Designing a nanobody against TonB from Methylococcaceae

This site on the energy transducer TonB posed a mixed chemical problem: a nanobody had to cover aromatic and aliphatic side chains on beta strands while accommodating acidic and basic groups beside them. All structures and binding outcomes here were computed, and none was measured.

Target sequence: MSRVEPRYPFRAAARGIEGWVEIDITVSPAGTVSDARVVDASPEGIFDRAALEAIRQWRFKPAFRDGRAVEQQATQIVRFRLKKRR

Starting nanobody: QVQLQESGGGLVQAGGSLRLSCAAAGRVSLILTVGWFRQAPGKEREFVGTMFWDDGEPYYADSVKGRFIISRDNAKNTVYLQMNSLKPEDTAVYYCAALLYLDGSDLGKRYWGQGTQVTVSS

Folding the sequences together gives this model.
């Protein structure tokens, strides 16, 4: 599994807004994301695009049935946290 | 797999408080979140709040913000839902649910407890 970091929306970062996006995904037999749909978010409408753009680049171990890779549905969360240094 | 067991439901008068527990067992190292959902008769299941497992940070639906508090006992792998200032519209079956990382033998799925009834009388 490999994950691409989401691009933090500039206005959210400037205002110190953190959150998450819950996404229903389809994982192809190749381990790629072939479909992604936002099903919940906090806050609403702030991180949706950034989360979708990131998760579509993620790679997963595919599901197997009878020794063959198959398509599978899953739910994942893309989280947006700001690290405080000072 | 993860197994979840809720407890703490019951009958309470409006304005009262109740604390629900959700004990997690099994592959708890794969937990991303443990959250609470509720379903009233004739309605769809509704998100109440969730807690991220790595840092314990909670998030709440607007309808319960300020009244409900999610907390965790790390030693017991148990998440709590403290429900204060209860209203009749909070009446529902409450479910805890764990969402796991999409890794290992199970793909990212939400695992549900059996539910516990909360009834708020007016």
């Amino acid at each position: 599994m490999s994950r691409v970091e989401p691009r933090y929306p500039f206005r959210a970062a400037a205002r110190g807004i953190e959150g998450w996006v819950e996404i229903d995904i389809t994982v192809s037999p190749a381990g790629t994301v072939s479909d992604a749909r936002v099903v919940d978010a906090s806050p609403e409408g702030i991180f949706d695009r950034a989360a979708l753009e990131a998760i579509r680049q993620w790679r997963f171990k595919p599901a197997f049935r009878d020794g063959r890779a198959v398509e599978q549905q899953a739910t994942q969360i893309v989280r947006f946290r700001l690290k405080k240094r000072r | 797999q993860v197994q979840l067991q809720e407890s703490g439901g019951g009958l309470v008068q409006a304005g009262g408080s109740l604390r629900l527990s959700c004990a997690a067992a099994g592959r708890v190292s794969l937990i991303l979140t443990v959250g609470w959902f509720r379903q009233a008769p004739g309605k769809e299941r509704e998100f109440v709040g969730t807690m991220f497992w790595d840092d314990g940070e909670p998030y709440y639906a607007d309808s319960v913000k300020g009244r409900f508090i999610i907390s965790r006992d790390n030693a017991k792998n148990t998440v709590y839902l403290q429900m204060n200032s209860l209203k009749p519209e909070d009446t529902a079956v409450y479910y805890c649910a764990a969402l796991l990382y999409l890794d290992g033998s199970d793909l990212g799925k939400r695992y549900w407890g059996q539910g516990t009834q909360v009834t708020v009388s007016s």

Numbering runs sequentially along each chain, without an antibody scheme. Each candidate was built from and compared with the working design, the best so far. Changed residues always belong to the binder, and the partners they touched to the target.

1. In CDR3, Leu107 to Glu replaced a side chain resting on target Gln72, and Arg110 to Asn replaced the salt-bridge partner of Glu22. With these changes, the binder was predicted to hold the target much less firmly. No reliable pose emerged. Losing the ion pair or charging a nonpolar contact may have been responsible.

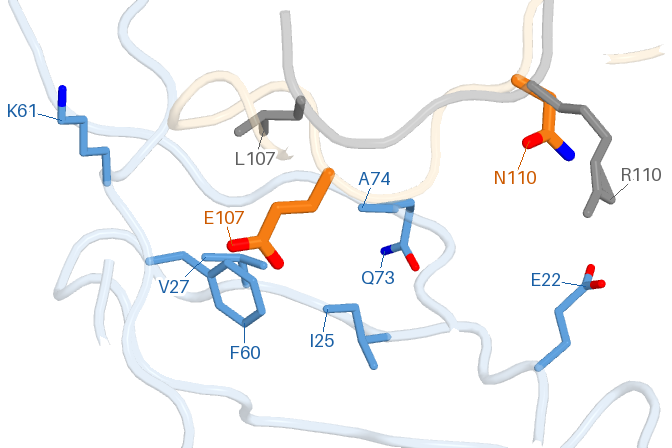
Leu107 to Glu and Arg110 to Asn, laid onto the earlier pose near target Glu22, Ile25 and Phe60, with old side chains gray, new ones orange and target residues blue. The close-ups each come from a single predicted structure, whose polar contacts are dashed; the discussion ignores those that don't recur across predictions.

2. Thr33 to Trp enlarged a CDR1 residue that grazed target Ile77, while Asp54 to Tyr removed a CDR2 charge paired with Arg79. Our model suggested that these changes severely hindered recognition. The complex could not be modelled confidently, perhaps through crowding or the missing salt bridge.

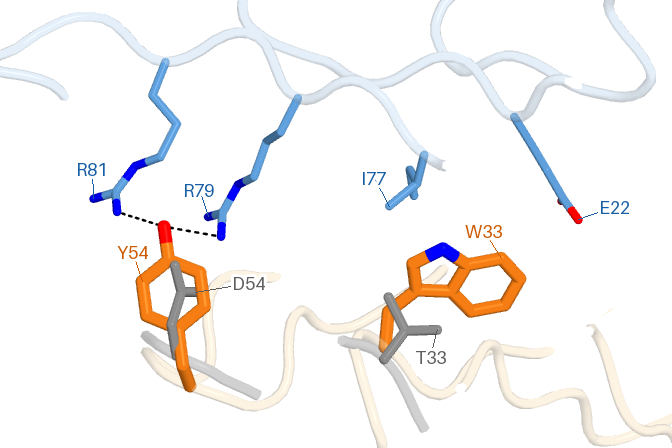
Asp54 to Tyr and Thr33 to Trp, with target Ile77, Arg79 and Arg81.

3. Tyr59 to His altered a CDR2 ring lying against target Trp20. It came with Tyr101 to Phe, which had brushed Arg3 and Gln76, and Leu107 to Ile, beside Gln72. Judged against the working design, the predicted hold was far looser. No dependable pose remained to explain why such modest changes cost so much.

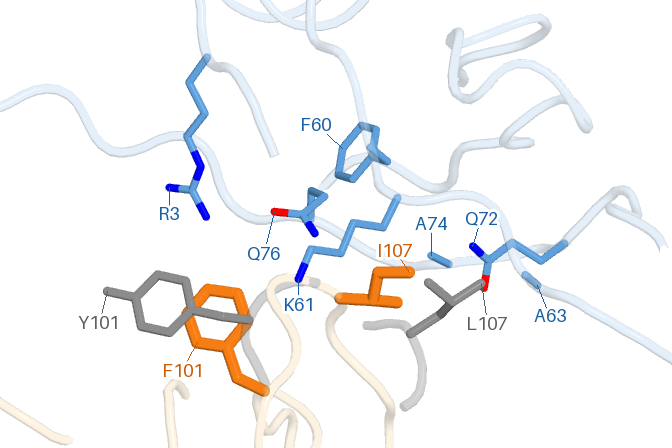
Leu107 to Ile and Tyr101 to Phe, with target Arg3, Phe60, Gln72 and Gln76.

4. Leu32 to Phe changed a CDR1 contact with target Ile77, and Tyr101 to Glu put an acid at the light contact with Arg3 and Gln76. This candidate showed much poorer computed binding. Its placement was uncertain, leaving the cause unclear.

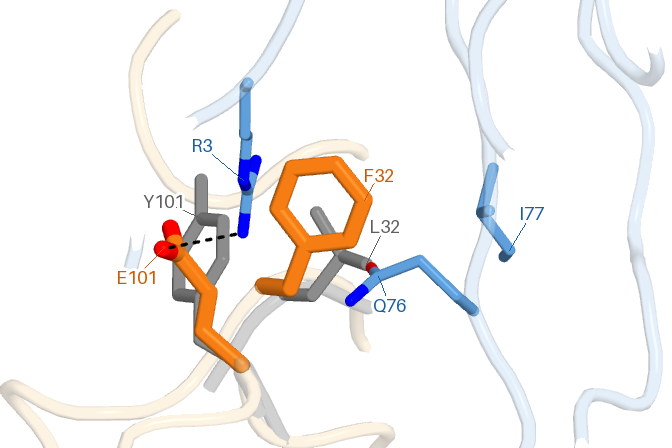
Leu32 to Phe and Tyr101 to Glu, with target Arg3, Gln76 and Ile77.

5. Leu32 to Tyr, against target Ile77, accompanied Gly108 to Phe and Lys109 to Arg in CDR3. Gly108 had made a backbone hydrogen bond with Thr75, and Lys109 had no steady partner. With all three included, the binder was expected to far outbind the working design, and it took over that role. Tyr32 still met Ile77. Phe108 kept the backbone bond while covering Thr75, Gln76 and Ile77, and Arg109 hydrogen-bonded to the Gln73 backbone. Binder Asp106 also paired with target Arg3, and binder Leu107 shifted from target Gln72 to Ile25. Fuller coverage of the strand probably helped, though no change was isolated.

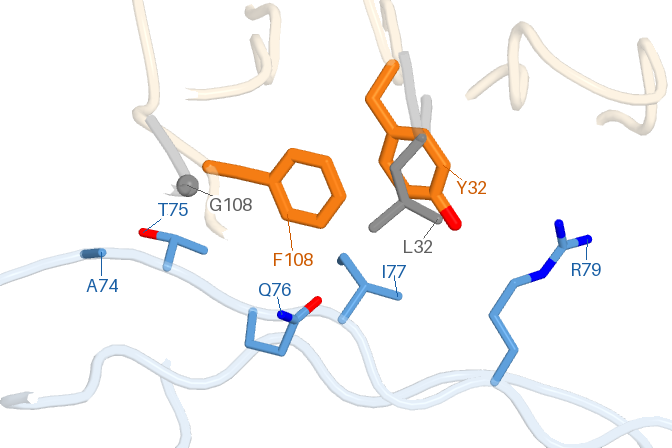
Gly108 to Phe and Leu32 to Tyr, with target Thr75, Gln76 and Ile77.

6. Thr50 to Ile and Phe52 to Met altered two CDR2 contacts with target Trp20, the latter also touching Ile77 and Arg79. Gly104 to Lys added a charge where the binder skimmed Lys61. With these, the modelled grip was much weaker, and no trustworthy pose was found. Loss of the ring or repulsion between the lysines could have contributed.

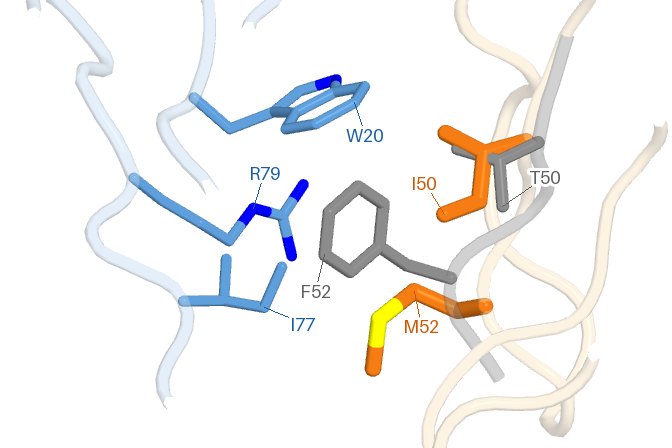
Phe52 to Met and Thr50 to Ile, laid onto the earlier pose beside target Trp20, Ile77 and Arg79.

7. Phe108 to Val shrank the side chain covering target Thr75 to Ile77, and Arg109 to Leu replaced the hydrogen-bond partner of the Gln73 backbone. The model suggested that recognition suffered badly. It gave no confident complex, plausibly because valine covers less surface and leucine's side chain cannot donate a hydrogen bond.

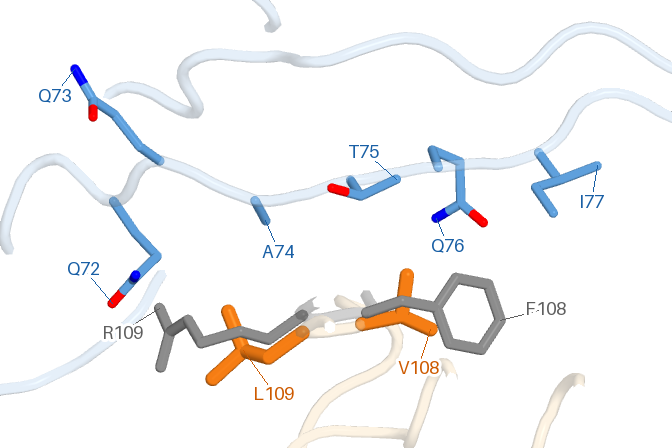
Phe108 to Val and Arg109 to Leu, with target Gln73, Thr75, Gln76 and Ile77.

8. Phe52 to Trp enlarged the ring among target Trp20, Ile77 and Arg79. Gly104 to Gln, near Lys61, and Phe108 to Gly, over Thr75 to Ile77, came with it. Against the working design, the computed hold was far looser, with no settled pose. Stripping away the Phe108 ring may have hurt, as may a poor fit of the indole.

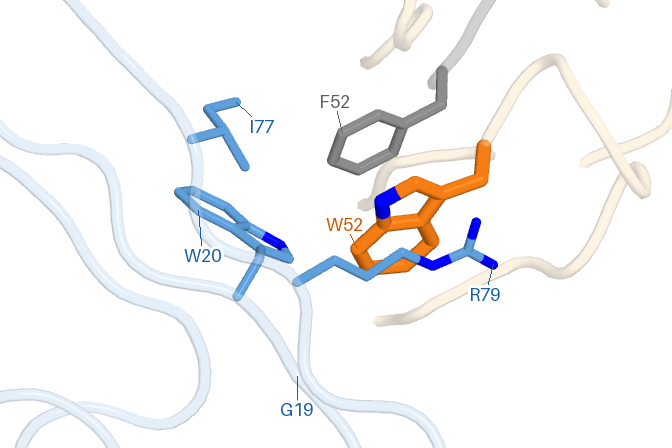
Phe52 to Trp, with target Trp20, Ile77 and Arg79.

9. Leu102 to Ile reshaped a glancing contact with target Gln72 and Ala74, while Phe108 to Gln put a polar group over Thr75 to Ile77. The candidate showed poorer predicted binding. Ile102 touched just as lightly. Gln108 kept both contacts with Thr75 and hydrogen-bonded to the Ile77 backbone, but no longer packed against Gln76 or Ile77. Binder Asp106 also lost its salt bridge to target Arg3. The new hydrogen bond apparently did not repay these losses.

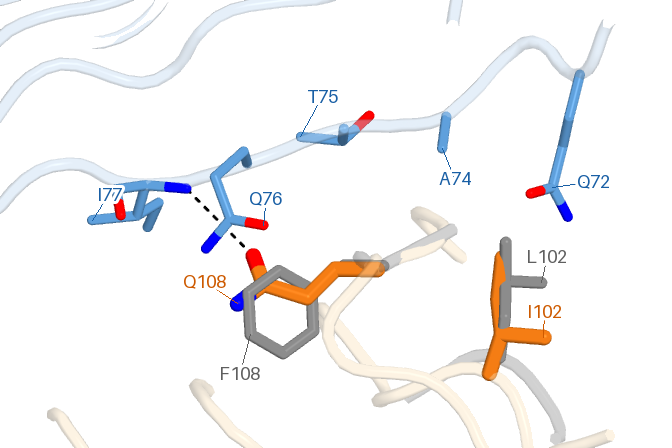
Phe108 to Gln and Leu102 to Ile, with target Gln72, Ala74, Thr75 and Ile77.

10. Asp55 to Trp replaced an acid paired with target Arg79 and Arg81, and Asp106 to Trp replaced one that bridged to Arg3 and made a backbone hydrogen bond to Gln76. Phe108 to Ser trimmed the cover over Thr75 to Ile77. Carrying these, the binder was expected to fall far short of the working design. No credible pose survived, perhaps because ion pairs and packing were removed together.

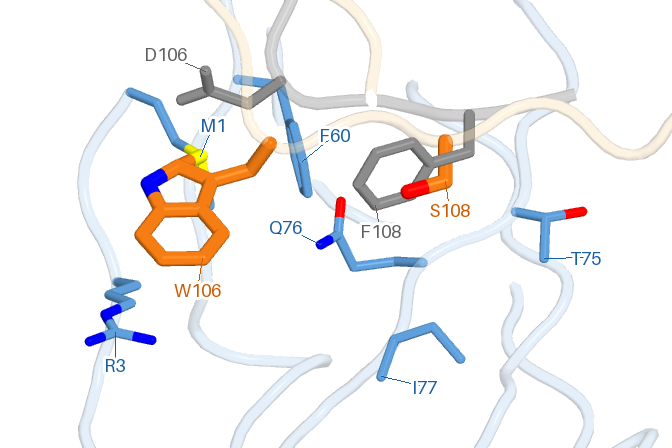
Asp106 to Trp and Phe108 to Ser, with target Arg3, Thr75, Gln76 and Ile77.

11. Glu57 to Lys reversed a CDR2 charge that grazed target Arg79. It was combined with Leu102 to Ile, beside Gln72 and Ala74, and Asp106 to Pro, at the contacts with Arg3 and Gln76. With these, the binder was predicted to hold the target more firmly, and it became the working design. Lys57 formed a salt bridge with Glu18, which had been uncomfortably close to Glu57 at the start. Pro106 gave up Arg3 but kept the backbone bond and nestled against Met1 and Phe60. Ile102 remained marginal, and binder Leu107 lost a contact with target Val27. Charge matching and new nonpolar packing probably outweighed the losses.

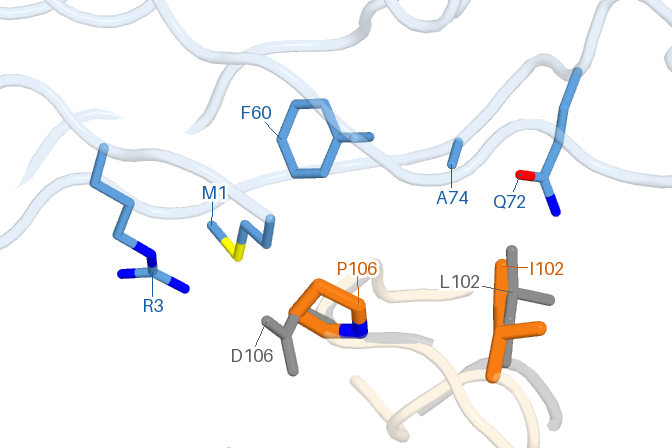
Asp106 to Pro and Leu102 to Ile, with target Met1, Arg3, Phe60 and Ala74.

12. Tyr59 to Asp removed a ring lying on target Gly19 and Trp20, and Leu107 to Phe enlarged a side chain set among Ile25, Phe60 and Ala74. Our model suggested greatly impaired recognition. Asp59 hydrogen-bonded to Trp20 and Ser42, while Phe107 left Ile25 and reached Val27, Gln72 and Gln76. Binder Phe37 gained target Asp40, but binder Thr50 lost target Trp20, and binder Leu99 and Phe108 stopped packing against target Thr75. The new contacts seemed to come at the expense of the established fit.

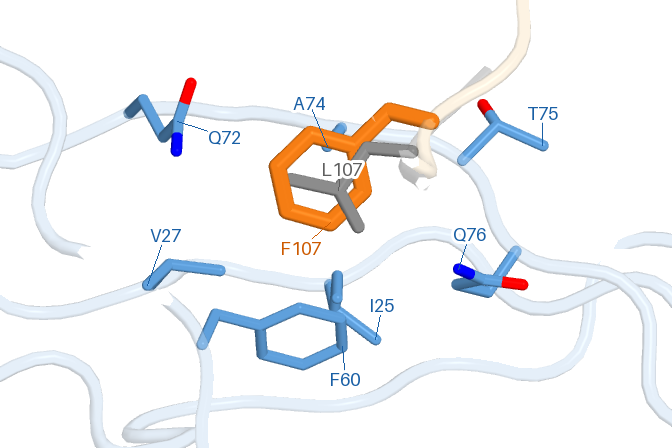
Leu107 to Phe, with target Ile25, Val27, Phe60 and Ala74.

13. Phe52 to Met and Tyr59 to Asn replaced two rings on target Trp20, the first also touching Ile77 and Arg79, the second Gly19. Compared with the working design, the predicted hold was much looser. Asn59 still met Trp20, but Met52 had no steady partner. Binder Phe47 and Thr50 left target Trp20, and binder Asp54 left target Arg79, while new contacts formed with target Glu22, Asp24 and Arg79. The rings had probably helped seat this face of the binder.

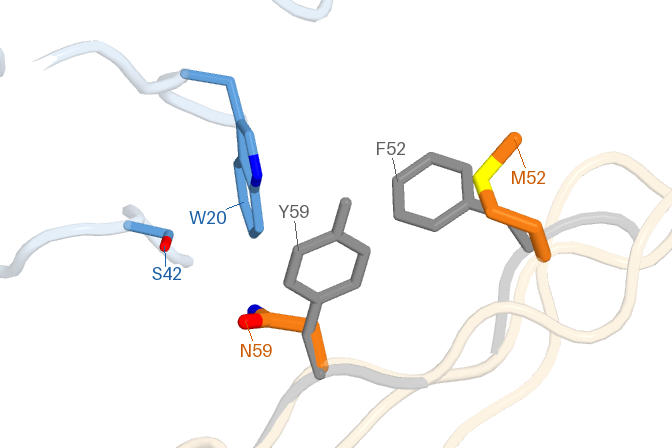
Tyr59 to Asn and Phe52 to Met, with the old binder laid onto the new pose beside target Trp20 and Ser42.

14. Phe52 to Leu altered the contact with target Trp20, Ile77 and Arg79, and Pro106 to Tyr altered that with Met1, Phe60 and Gln76. This candidate showed far poorer modelled binding and no reliable pose. Leucine may have fitted less well than the flat ring, or tyrosine may have been too large for proline's place.

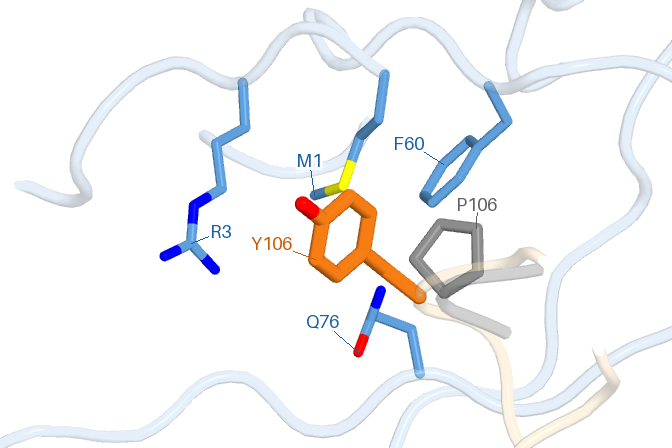
Pro106 to Tyr, with target Met1, Phe60 and Gln76.

15. Leu99 to Ala shortened a CDR3 side chain lying on target Thr75 and Ile77. Val28 to Thr and Asp103 to Glu affected residues without steady partners. With these included, the binder was expected to track the working design closely, and they were not kept. Ala99 only brushed Ile77, Thr28 and Glu103 stayed unengaged, and binder Phe37 gained target Asp40. The Leu99 packing appeared dispensable in this combination.

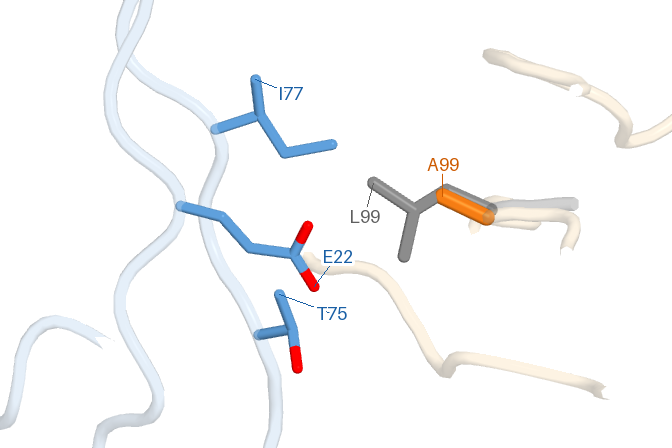
Leu99 to Ala, with target Glu22, Thr75 and Ile77.

16. Tyr32 to Asp put a charge against target Ile77, Phe52 to Leu replaced the ring among Trp20, Ile77 and Arg79, and Asp54 to Ser removed a salt-bridge partner of Arg79. With these, the binder was computed to hold the target much less firmly. No confident pose was obtained, and any of the three disturbed contacts could have mattered.

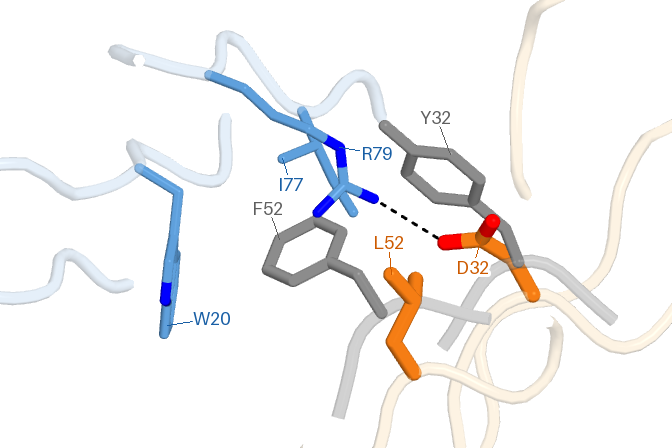
Phe52 to Leu and Tyr32 to Asp, with target Trp20, Ile77 and Arg79.

17. Pro58 to Ile in CDR2 and Asp103 to Glu in CDR3 changed residues with no steady target contact. Our model suggested that the pair enhanced recognition, and it was kept. Neither new side chain engaged the target, so contacts did not explain the gain. An effect on loop shape was possible.

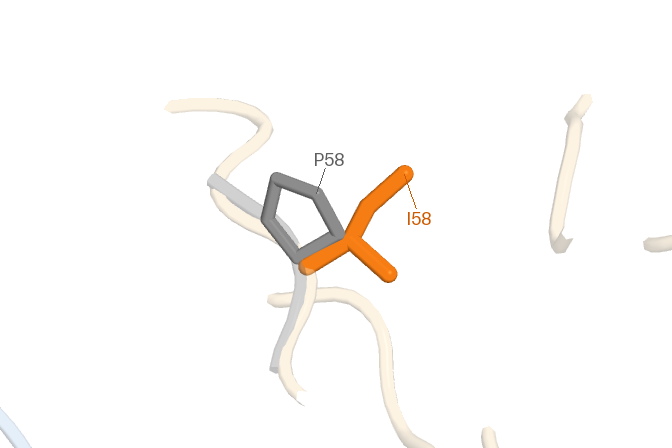
Pro58 to Ile, with no target residue close enough to be drawn.

Candidate 17 was the best overall, with a confidently modelled interface and far better predicted binding than the start. It combined the changes from candidates 5, 11 and 17.

Final nanobody: QVQLQESGGGLVQAGGSLRLSCAAAGRVSLIYTVGWFRQAPGKEREFVGTMFWDDGKIYYADSVKGRFIISRDNAKNTVYLQMNSLKPEDTAVYYCAALLYIEGSPLFRRYWGQGTQVTVSS

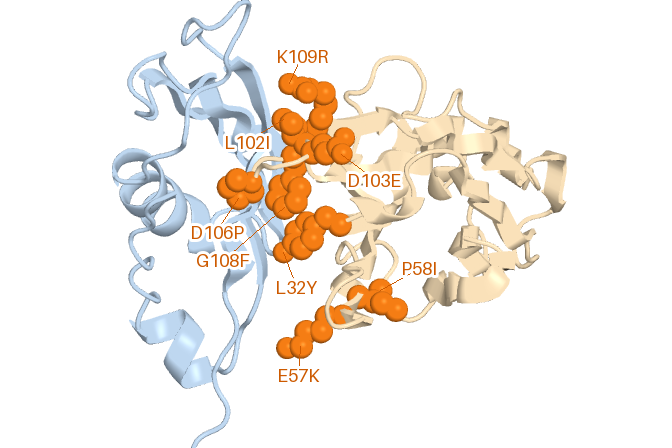
The final complex, with the target pale blue, the binder pale orange and side chains differing from the start as orange spheres.

The predictions favored a binder that enclosed target Trp20 with Phe47, Thr50 and the rings of Phe52 and Tyr59. They also favored CDR3 lying along the target strand from Gln73 to Ile77, with Phe108 supplying a backbone bond and aromatic cover, Arg109 a hydrogen bond, and CDR1 Tyr32 further packing on Ile77. Compact, nonpolar Pro106 and Leu107 suited the patch around target Phe60. Among the charges, binder Asp54 and Asp55 matched target Arg79 and Arg81, binder Lys57 matched target Glu18, and binder Arg110 matched target Glu22.

The predictions disfavored every candidate that replaced binder Phe52, Tyr59, Leu107 or Phe108, removed the acid at 54 or 55, or put a large aromatic at 106. Because changes always came in groups, these preferences described combinations more securely than single residues.